Fitting a nanobody to a helix and its neighboring loops on a Spo0A homolog

A surface that mixes hydrophobic side chains with charged ones and stretches of loop backbone poses an awkward chemical problem. A binder has to cover the greasy parts closely while giving any polar group it buries a substitute for water. Here that surface belonged to the stage 0 sporulation protein A homolog from Natranaerobius, and the binder was a nanobody (VHH).

The target sequence, possibly one domain of the protein, was: MKGRILVVDDQAGIRMLIKEVLELESHQVETVSTGEDFFNLLKQDDYDFMIVDLLLPGYAGSELLTELNKYASLSKAMVISGIGCPETREKVKKQGVADYMEKPFDLQTLKEKVQRSLEQITA

The starting nanobody was: QVQLQESGGGLVQPGGSLRLSCAASGSISSIDGMGWYRQAPGKQREPVAISIDGVLTAYAEPVKGRFTISRDNAQNKVYLQMNSLKPEDTAVYYCWLLERGSEEASWGQGTQVTVSS

Modelled complex:
């Protein structure tokens, strides 16, 4: 299943790789570098899936997810974290996100997690 | 301005090996990532092996276990060792470099790899 995906991450190389890899899988991918732009787009459009970096400047960890949940179901979001803290992972999963992925990450794992999550949303 | 020069491409039989090299020159600040993309005829350019800070060294699934990327940071070079080559690996291979703080990557001119009997 192919979807319209919104990605927020402040690292340009990561945004570029995620966009390119997922577009090769025929997804429609938009990327933004800030939380402000991310939420502005969510206010204007619907997306099938979101990929969210927890380490965005200006946001405190899981508080970003609480804010996101005001605009979209967290079951439509996958979280990326730069630090693999077990406590942080467990707290994030309890909020109902579709999946969680640590940096550094493998591009094939990214593709597989996105495809699986989109199939579950439409099922 | 960063200039990228690939070398090491050529014609090889299935099962053979090639080693691609890419040298970066010009005014280079800090390098955030380097790697290799490829483009087969009639297909989109795709990542093959990429090394970026904050991402594991990433390999496309078809090349895992057969290709190895390595870097010589002192000489601003990146290499791609390609073993057990298959006809499906036939493509132009492009060197890729992202400078720290840049929103756009630099690309080489490409080197042809042809795997054929």
């Amino acid at each position: 299943m192919k979807g319209r995906i919104l990605v927020v991450d402040d690292q340009a190389g990561i945004r570029m790789l995620i966009k390119e890899v997922l577009e090769l899988e025929s997804h429609q991918v938009e990327t933004v570098s800030t939380g402000e732009d991310f939420f502005n787009l969510l206010k204007q459009d619907d997306y099938d899936f979101m990929i969210v970096d927890l380490l965005l400047p200006g946001y405190a960890g899981s508080e970003l997810l609480t804010e996101l949940n005001k605009y979209a179901s967290l079951s439509k979001a996958m979280v990326i974290s730069g630090i693999g803290c077990p406590e942080t992972r467990e707290k994030v999963k309890k909020q109902g996100v579709a999946d969680y992925m640590e940096k550094p990450f493998d591009l094939q794992t990214l593709k597989e997690k996105v495809q699986r999550s989109l199939e579950q949303i439409t099922a | 301005q960063v200039q990228l020069q690939e070398s090491g491409g050529g014609l090889v039989q299935p099962g053979g090996s090639l080693r691609l090299s890419c040298a970066a020159s010009g005014s280079i600040s800090s390098i955030d990532g380097m790697g290799w993309y490829r483009q087969a005829p009639g297909k989109q350019r795709e990542p093959v092996a990429i090394s970026i800070d904050g991402v594991l060294t990433a390999y496309a699934e078809p090349v895992k276990g057969r290709f190895t990327i390595s870097r010589d940071n002192a000489q601003n070079k990146v290499y791609l060792q390609m073993n057990s080559l298959k006809p499906e690996d036939t493509a132009v291979y492009y060197c890729w470099l992202l400078e720290r703080g840049s929103e756009e990557a630099s690309w080489g001119q490409g080197t042809q790899v042809t795997v054929s009997s």

The structures and binding effects below were computed, so treat them as a model's plausible guesses rather than measurements. Numbering runs sequentially along each chain and follows no antibody scheme. Residues belong to the nanobody unless labelled as the target's. Each variant was built from and compared with the reference, meaning the best design up to that point. The first reference was the starting nanobody, which could not be placed reliably on the target.

Variant 1 changed R to P at position 100, E to V at position 104 and A to P at position 105, all in CDR3, and was predicted to be about neutral. The edits removed two charges and added two prolines, which restrict backbone motion. The binding mode stayed uncertain, and the edits were not kept.

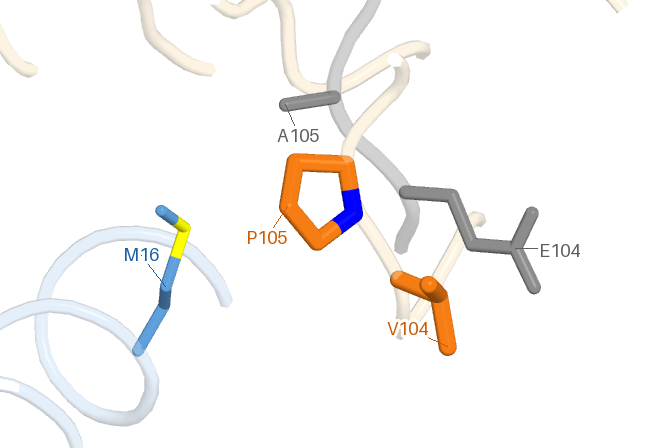
A to P at position 105 and E to V at position 104 are shown with target M16, with old side chains in gray, new ones in orange and target residues in blue. Here and below, any dashes link polar atoms that lie close in one sampled model; a bond that most other predictions lack is treated as absent in the text.

Variant 2, with G to R at position 54 in CDR2 and L to R at position 98 in CDR3, underperformed in silico. Long cationic side chains replaced a flexible glycine and a hydrophobic leucine. Neither design had a trustworthy placement, so no particular contact could be blamed.

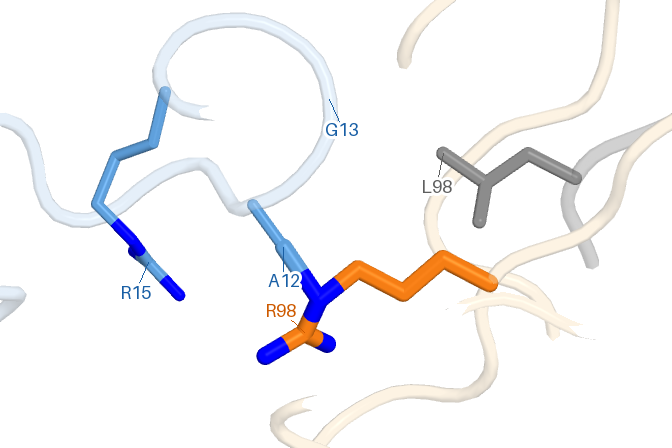
L to R at position 98 is shown with target A12, G13 and R15.

Variant 3 combined G to W at position 54, L to F at position 56 and A to M at position 58, and performed much like the reference in silico. This added considerable hydrophobic bulk to CDR2 without settling how the nanobody sat on the target, and it was set aside.

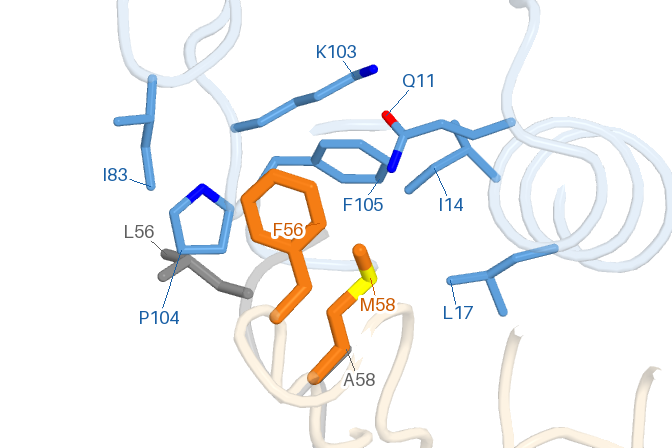
L to F at position 56 and A to M at position 58 are shown with target I14, L17, P104 and F105, with the old binder laid onto the new pose.

Variant 4 paired L to R at position 56 with L to I at position 98 and was predicted to weaken binding. One edit put a charge into CDR2, while the other moved a side-chain branch closer to the CDR3 backbone. The complex was too uncertain to separate their effects.

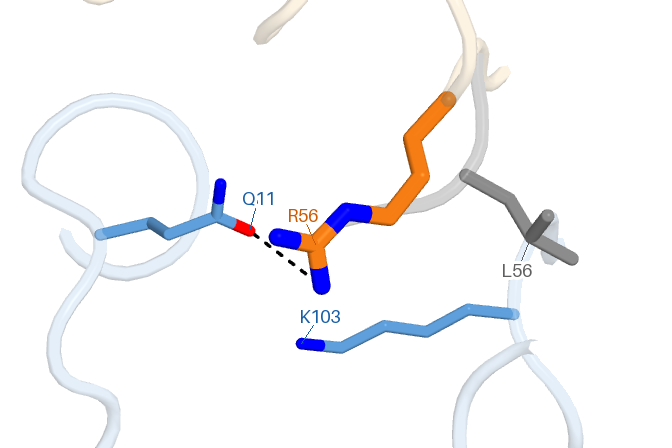
L to R at position 56 is shown with target Q11 and K103, with the old binder superposed on the new pose.

Variant 5 made L to R at position 56 alongside E to D at position 103, and it also underperformed in silico, without a dependable pose. The CDR3 edit only shortened an acid. Two losses sharing R56 suggested that arginine suited that position poorly, though it was never tested alone.

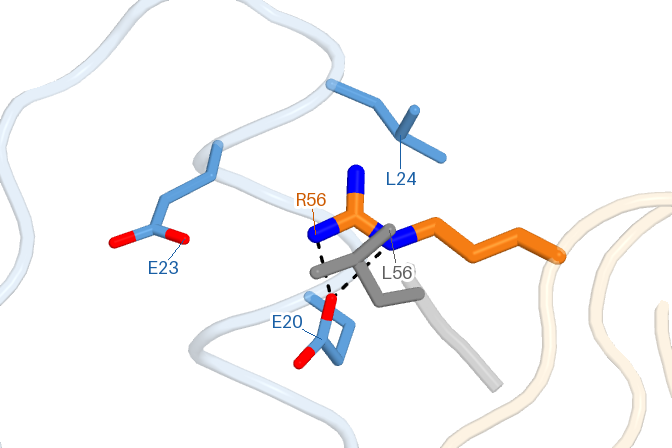
L to R at position 56 is shown with target E20, E23 and L24, with the old binder overlaid on the new pose.

Variant 6 changed I to D at position 50, I to D at position 52 and G to Y at position 54, which was predicted to diminish binding. Carboxylates are much costlier to bury than isoleucines, which may have hurt CDR2, but there were no reliable contacts to check that idea against.

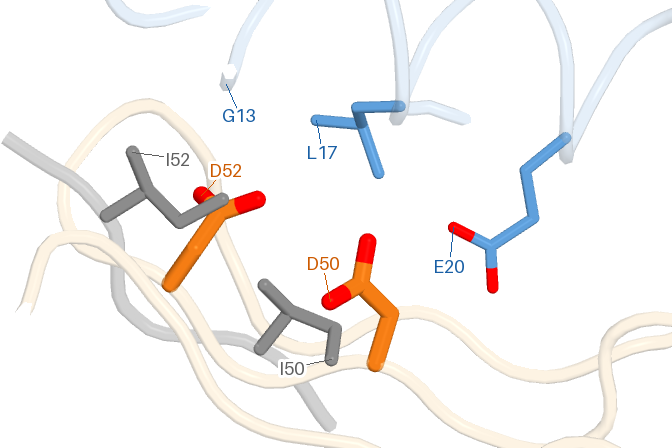
I to D at positions 50 and 52 is shown with target G13, L17 and E20.

Variant 7, with L to I at position 56 and A to S at position 105, was predicted to be deleterious. Chemically these were modest edits, a shifted branch in CDR2 and an added hydroxyl in CDR3. The pose remained unresolved and offered no explanation.

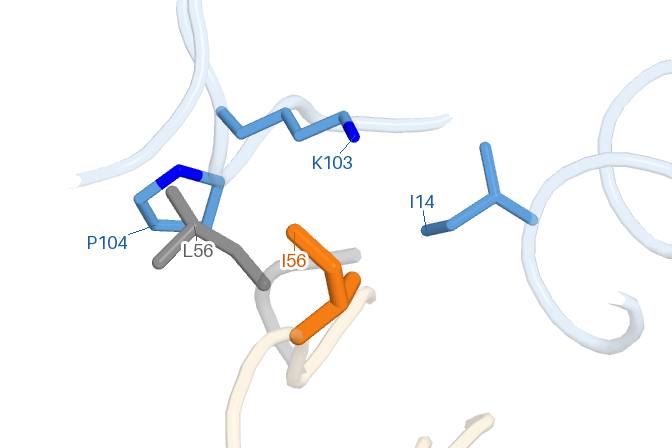
L to I at position 56 is shown with target I14, K103 and P104, with the old binder laid onto the new pose.

Variant 8 changed L to W at position 56 and W to V at position 96, and was predicted to leave binding about the same. CDR2 gained an indole ring while CDR3 lost one. With the placement still unclear, the edits could have been individually harmless or have cancelled out.

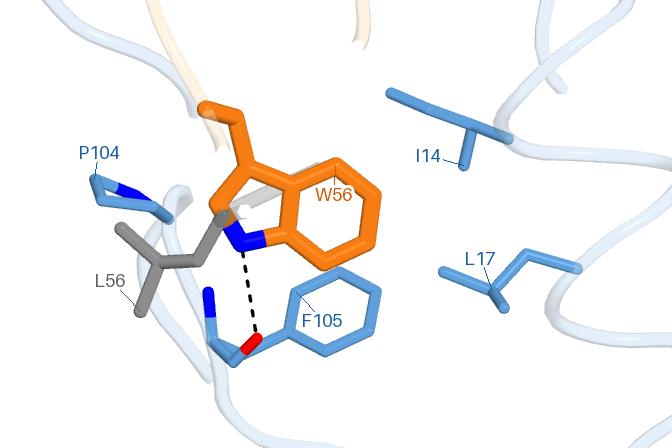
L to W at position 56 is shown with target I14, L17, P104 and F105, with the old binder superposed on the new pose.

Variant 9, with I to T at position 52 and E to S at position 103, underperformed in silico. Small hydroxyl-bearing residues replaced a CDR2 hydrophobe and a CDR3 acid, and again no credible pose emerged. As in variant 6, a more polar position 52 accompanied a loss. The starting sequence remained the reference.

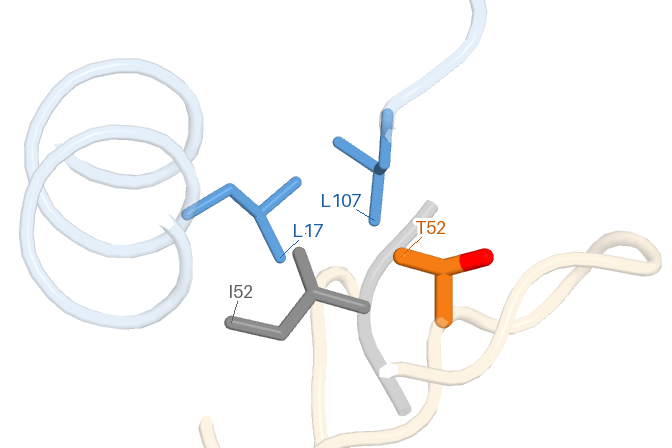
I to T at position 52 is shown with target L17 and L107, with the old binder overlaid on the new pose.

Variant 10 changed D to E at position 32, L to F at position 56 and Y to I at position 59, and was predicted to strengthen binding. The pose was now clear enough to read. In CDR1, E32 hydrogen-bonded to the backbone of target A12 and G13. In CDR2, F56 rested against target P104, and I59 made backbone-to-backbone hydrogen bonds with target F105 and L107.

Target A12 and G13 lie at the start of a helix, where free backbone NH groups tend to welcome a carboxylate, so glutamate's extra reach may have helped. The I59 bonds did not involve its side chain, whose role could have been indirect. No edit was isolated, and all three went into the new reference.

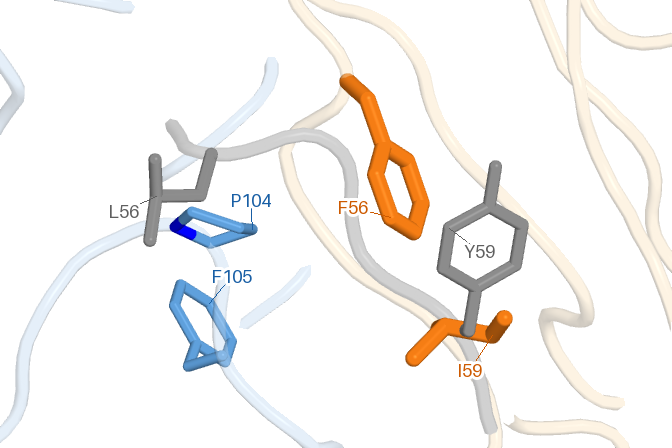
L to F at position 56 and Y to I at position 59 are shown with target P104 and F105, with the old binder laid onto the new pose.

Variant 11 combined I to K at position 52, I to R at position 59 and E to L at position 104, and was predicted to weaken binding greatly. In the reference, I52 lay against target Q11, G13 and I14, I59 paired with the target backbone, and E104 only grazed target M16. After the edits, the nanobody no longer had a reliable placement. A lysine charge on that largely nonpolar patch was a plausible cause, consistent with the earlier polar edits at 52, but the other two changes could have contributed.

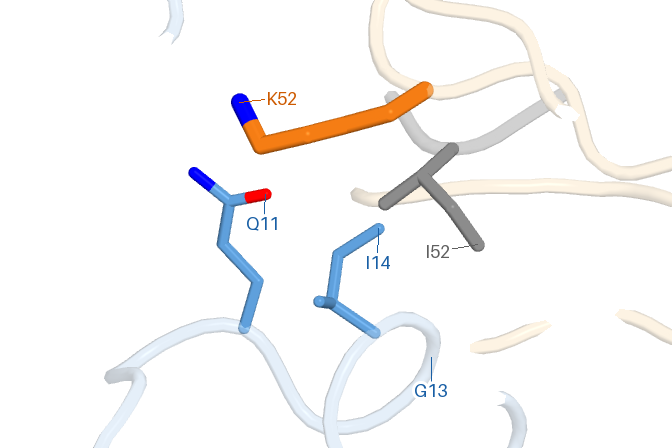
I to K at position 52 is shown with target Q11, G13 and I14.

Variant 12, with V to I at position 55 and F to Y at position 56, was predicted to be roughly neutral. V55 had only brushed target I83, whereas I55 sat against target P104. Y56 extended its position's reach from target P104 to target I14, L17, K103 and F105 as well. Elsewhere, P47 moved from target L17 to target L24 and W96 met target M16, while Q44 left target L24 and E61 left target Q108. The broader CDR2 contact apparently amounted to a rearrangement with no net gain, and the reference was unchanged.

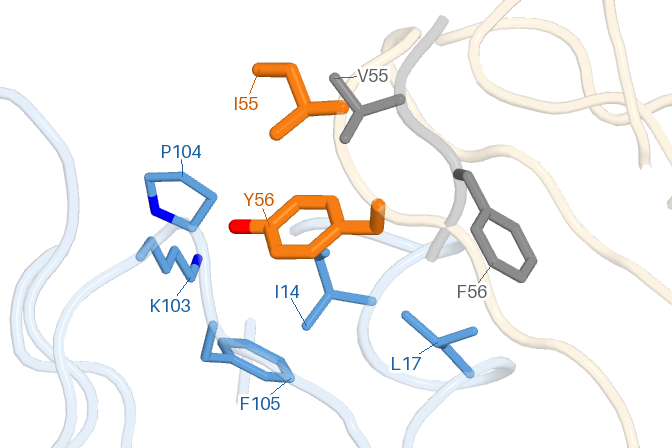
F to Y at position 56 and V to I at position 55 are shown with target I14, L17, K103, P104 and F105, with the old binder superposed on the new pose.

Variant 13 changed F to L at position 56 and A to Y at position 58, and outperformed the reference in silico. A58 had touched target F105, while the much larger Y58 reached target V21 and L107, aliphatic residues that suit an aromatic ring. The restored L56 kept the contact with target P104, added target F105 and D106, and formed a backbone hydrogen bond with target F105.

G54 also bonded to that backbone, and V55 met target I14 and F105, although Q44 lost target L24 and E61 lost target Q108. One reading is that moving the ring from 56 to 58 let CDR2 lie better along the target loop. Both edits were carried forward.

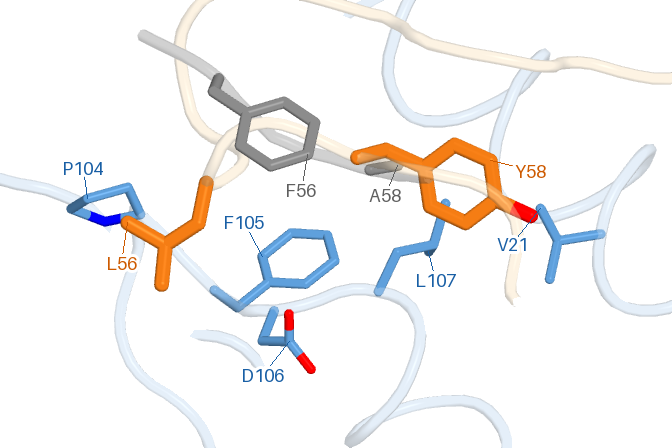
F to L at position 56 and A to Y at position 58 are shown with target V21, P104, F105, D106 and L107, with the old binder overlaid on the new pose.

Variant 14 paired I to G at position 50 with L to F at position 98 and was predicted to boost binding. I50 had leaned on target L17, and glycine made no consistent contact in its place. L98 had covered target A12 and M16, and F98 covered target G13 too. A helical glycine leaves a shallow spot where a flat ring can approach closely, which may explain the fit.

Framework Y37 gained target M16. V55 gained target K103, gave up its packing against target F105 and took over G54's backbone bond to that residue, while E32 lost its bond to target G13. Trimming position 50 may have allowed this resettling, or may just have been tolerated. The pair became part of the reference.

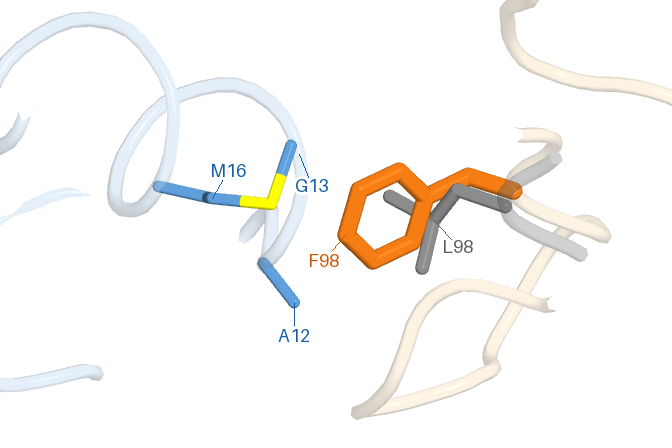
L to F at position 98 is shown with target A12, G13 and M16.

Variant 15, with F to W at position 98 and S to V at position 102, underperformed by a wide margin in silico. W98 retained target A12 and G13 but exchanged target M16 for the more polar target Q11. V102 lost the faint contact that serine had made with target A12, and Y58 came away from target Q108. The indole may have been too large to sit as phenylalanine did, though valine could also have altered the CDR3 conformation.

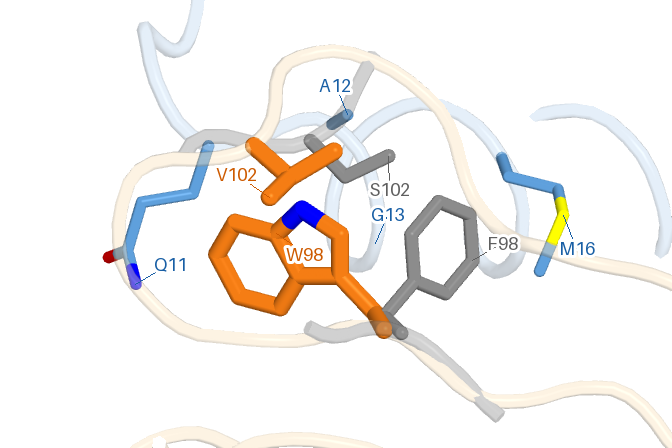
F to W at position 98 and S to V at position 102 are shown with target Q11, A12, G13 and M16.

Variant 16 changed E to W at position 32, G to N at position 54 and Y to F at position 58, and was predicted to be strongly deleterious. E32 had been hydrogen-bonding to target Q11, and W32 replaced that bond with packing against target Q11 and I14. F58 kept target V21 and L107 but, lacking the hydroxyl, no longer reached target Q108. N54 skimmed target K103 and P104 as glycine had, and L56 gained target L17. Losing two polar groups may have outweighed the added packing, and glycine's flexibility may also have mattered.

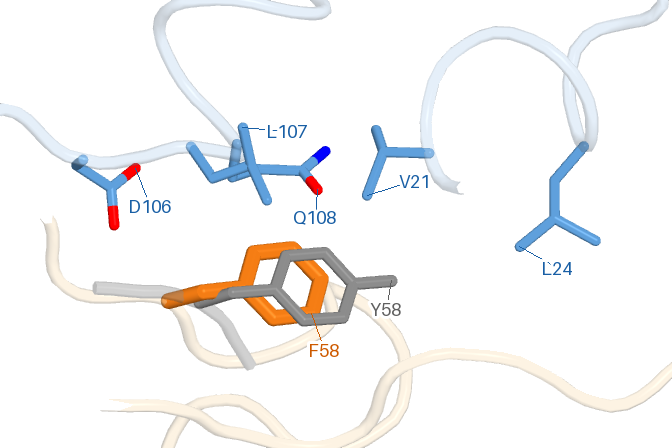
Y to F at position 58 is shown with target V21, L24, D106, L107 and Q108.

Variant 17, with V to F at position 55 and S to D at position 102, was predicted to diminish binding. F55 preserved valine's contacts with target I14 and K103 and its backbone bond to target F105, and added target Q11. I52 gained target I14, while D102 remained at the fringe of target A12. These contacts did not explain the loss, and the edits were dropped.

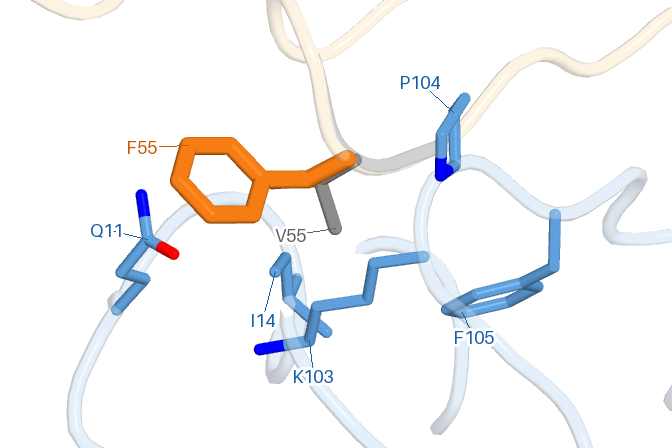
V to F at position 55 is shown with target Q11, I14, K103, P104 and F105.

The best design overall was variant 14: QVQLQESGGGLVQPGGSLRLSCAASGSISSIEGMGWYRQAPGKQREPVAGSIDGVLTYIAEPVKGRFTISRDNAQNKVYLQMNSLKPEDTAVYYCWLFERGSEEASWGQGTQVTVSS

It carried D to E at position 32, I to G at position 50, A to Y at position 58, Y to I at position 59 and L to F at position 98. It far outperformed the starting nanobody in silico, although its interface was predicted with only moderate confidence.

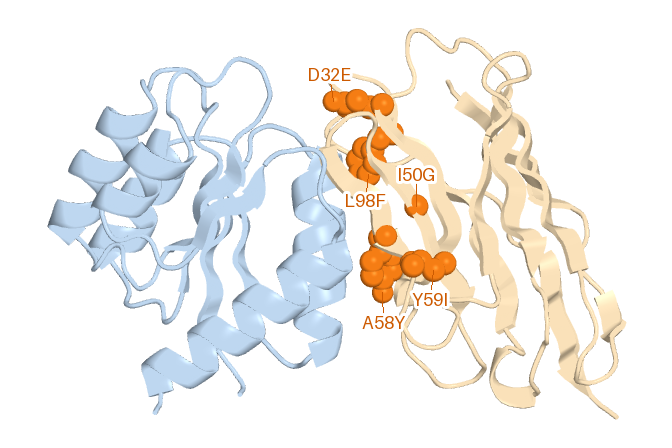
The whole final complex is shown with the target in pale blue, the binder in pale orange and the side chains that differ from the start as orange spheres.

For this target, the predictions favored a CDR2 that ran along the target backbone. V55 and T57 paired with target F105, T57 also paired with target L107, and the I59 backbone bonded to target Q108. Around those bonds, the favored side chains were aliphatic ones at 52, 55 and 56, together covering target G13, I14, L17 and F105, and a tyrosine at 58 spanning target V21, L107 and Q108. Position 50 could do without a side chain.

Along the target helix, the predictions favored phenylalanine at 98 over target A12, G13 and M16, supported by W96 on target L17, framework Y37 and W107 on target M16, and E46 and P47 on target L24. Polar groups had matching partners: E32 with target Q11, Y37 with target E20, and E103 in a salt bridge with target R15.

Because the edits always came in groups, the cautions are inferences. The predictions disfavored variants with polar or charged residues at 52, arginine at 56, 59 or 98, tryptophan at 32 or 98, or phenylalanine at 55 or 58. They favored hydrophobic side chains sized to their patch, with the neighboring hydrogen bonds preserved, over simply adding bulk and contacts.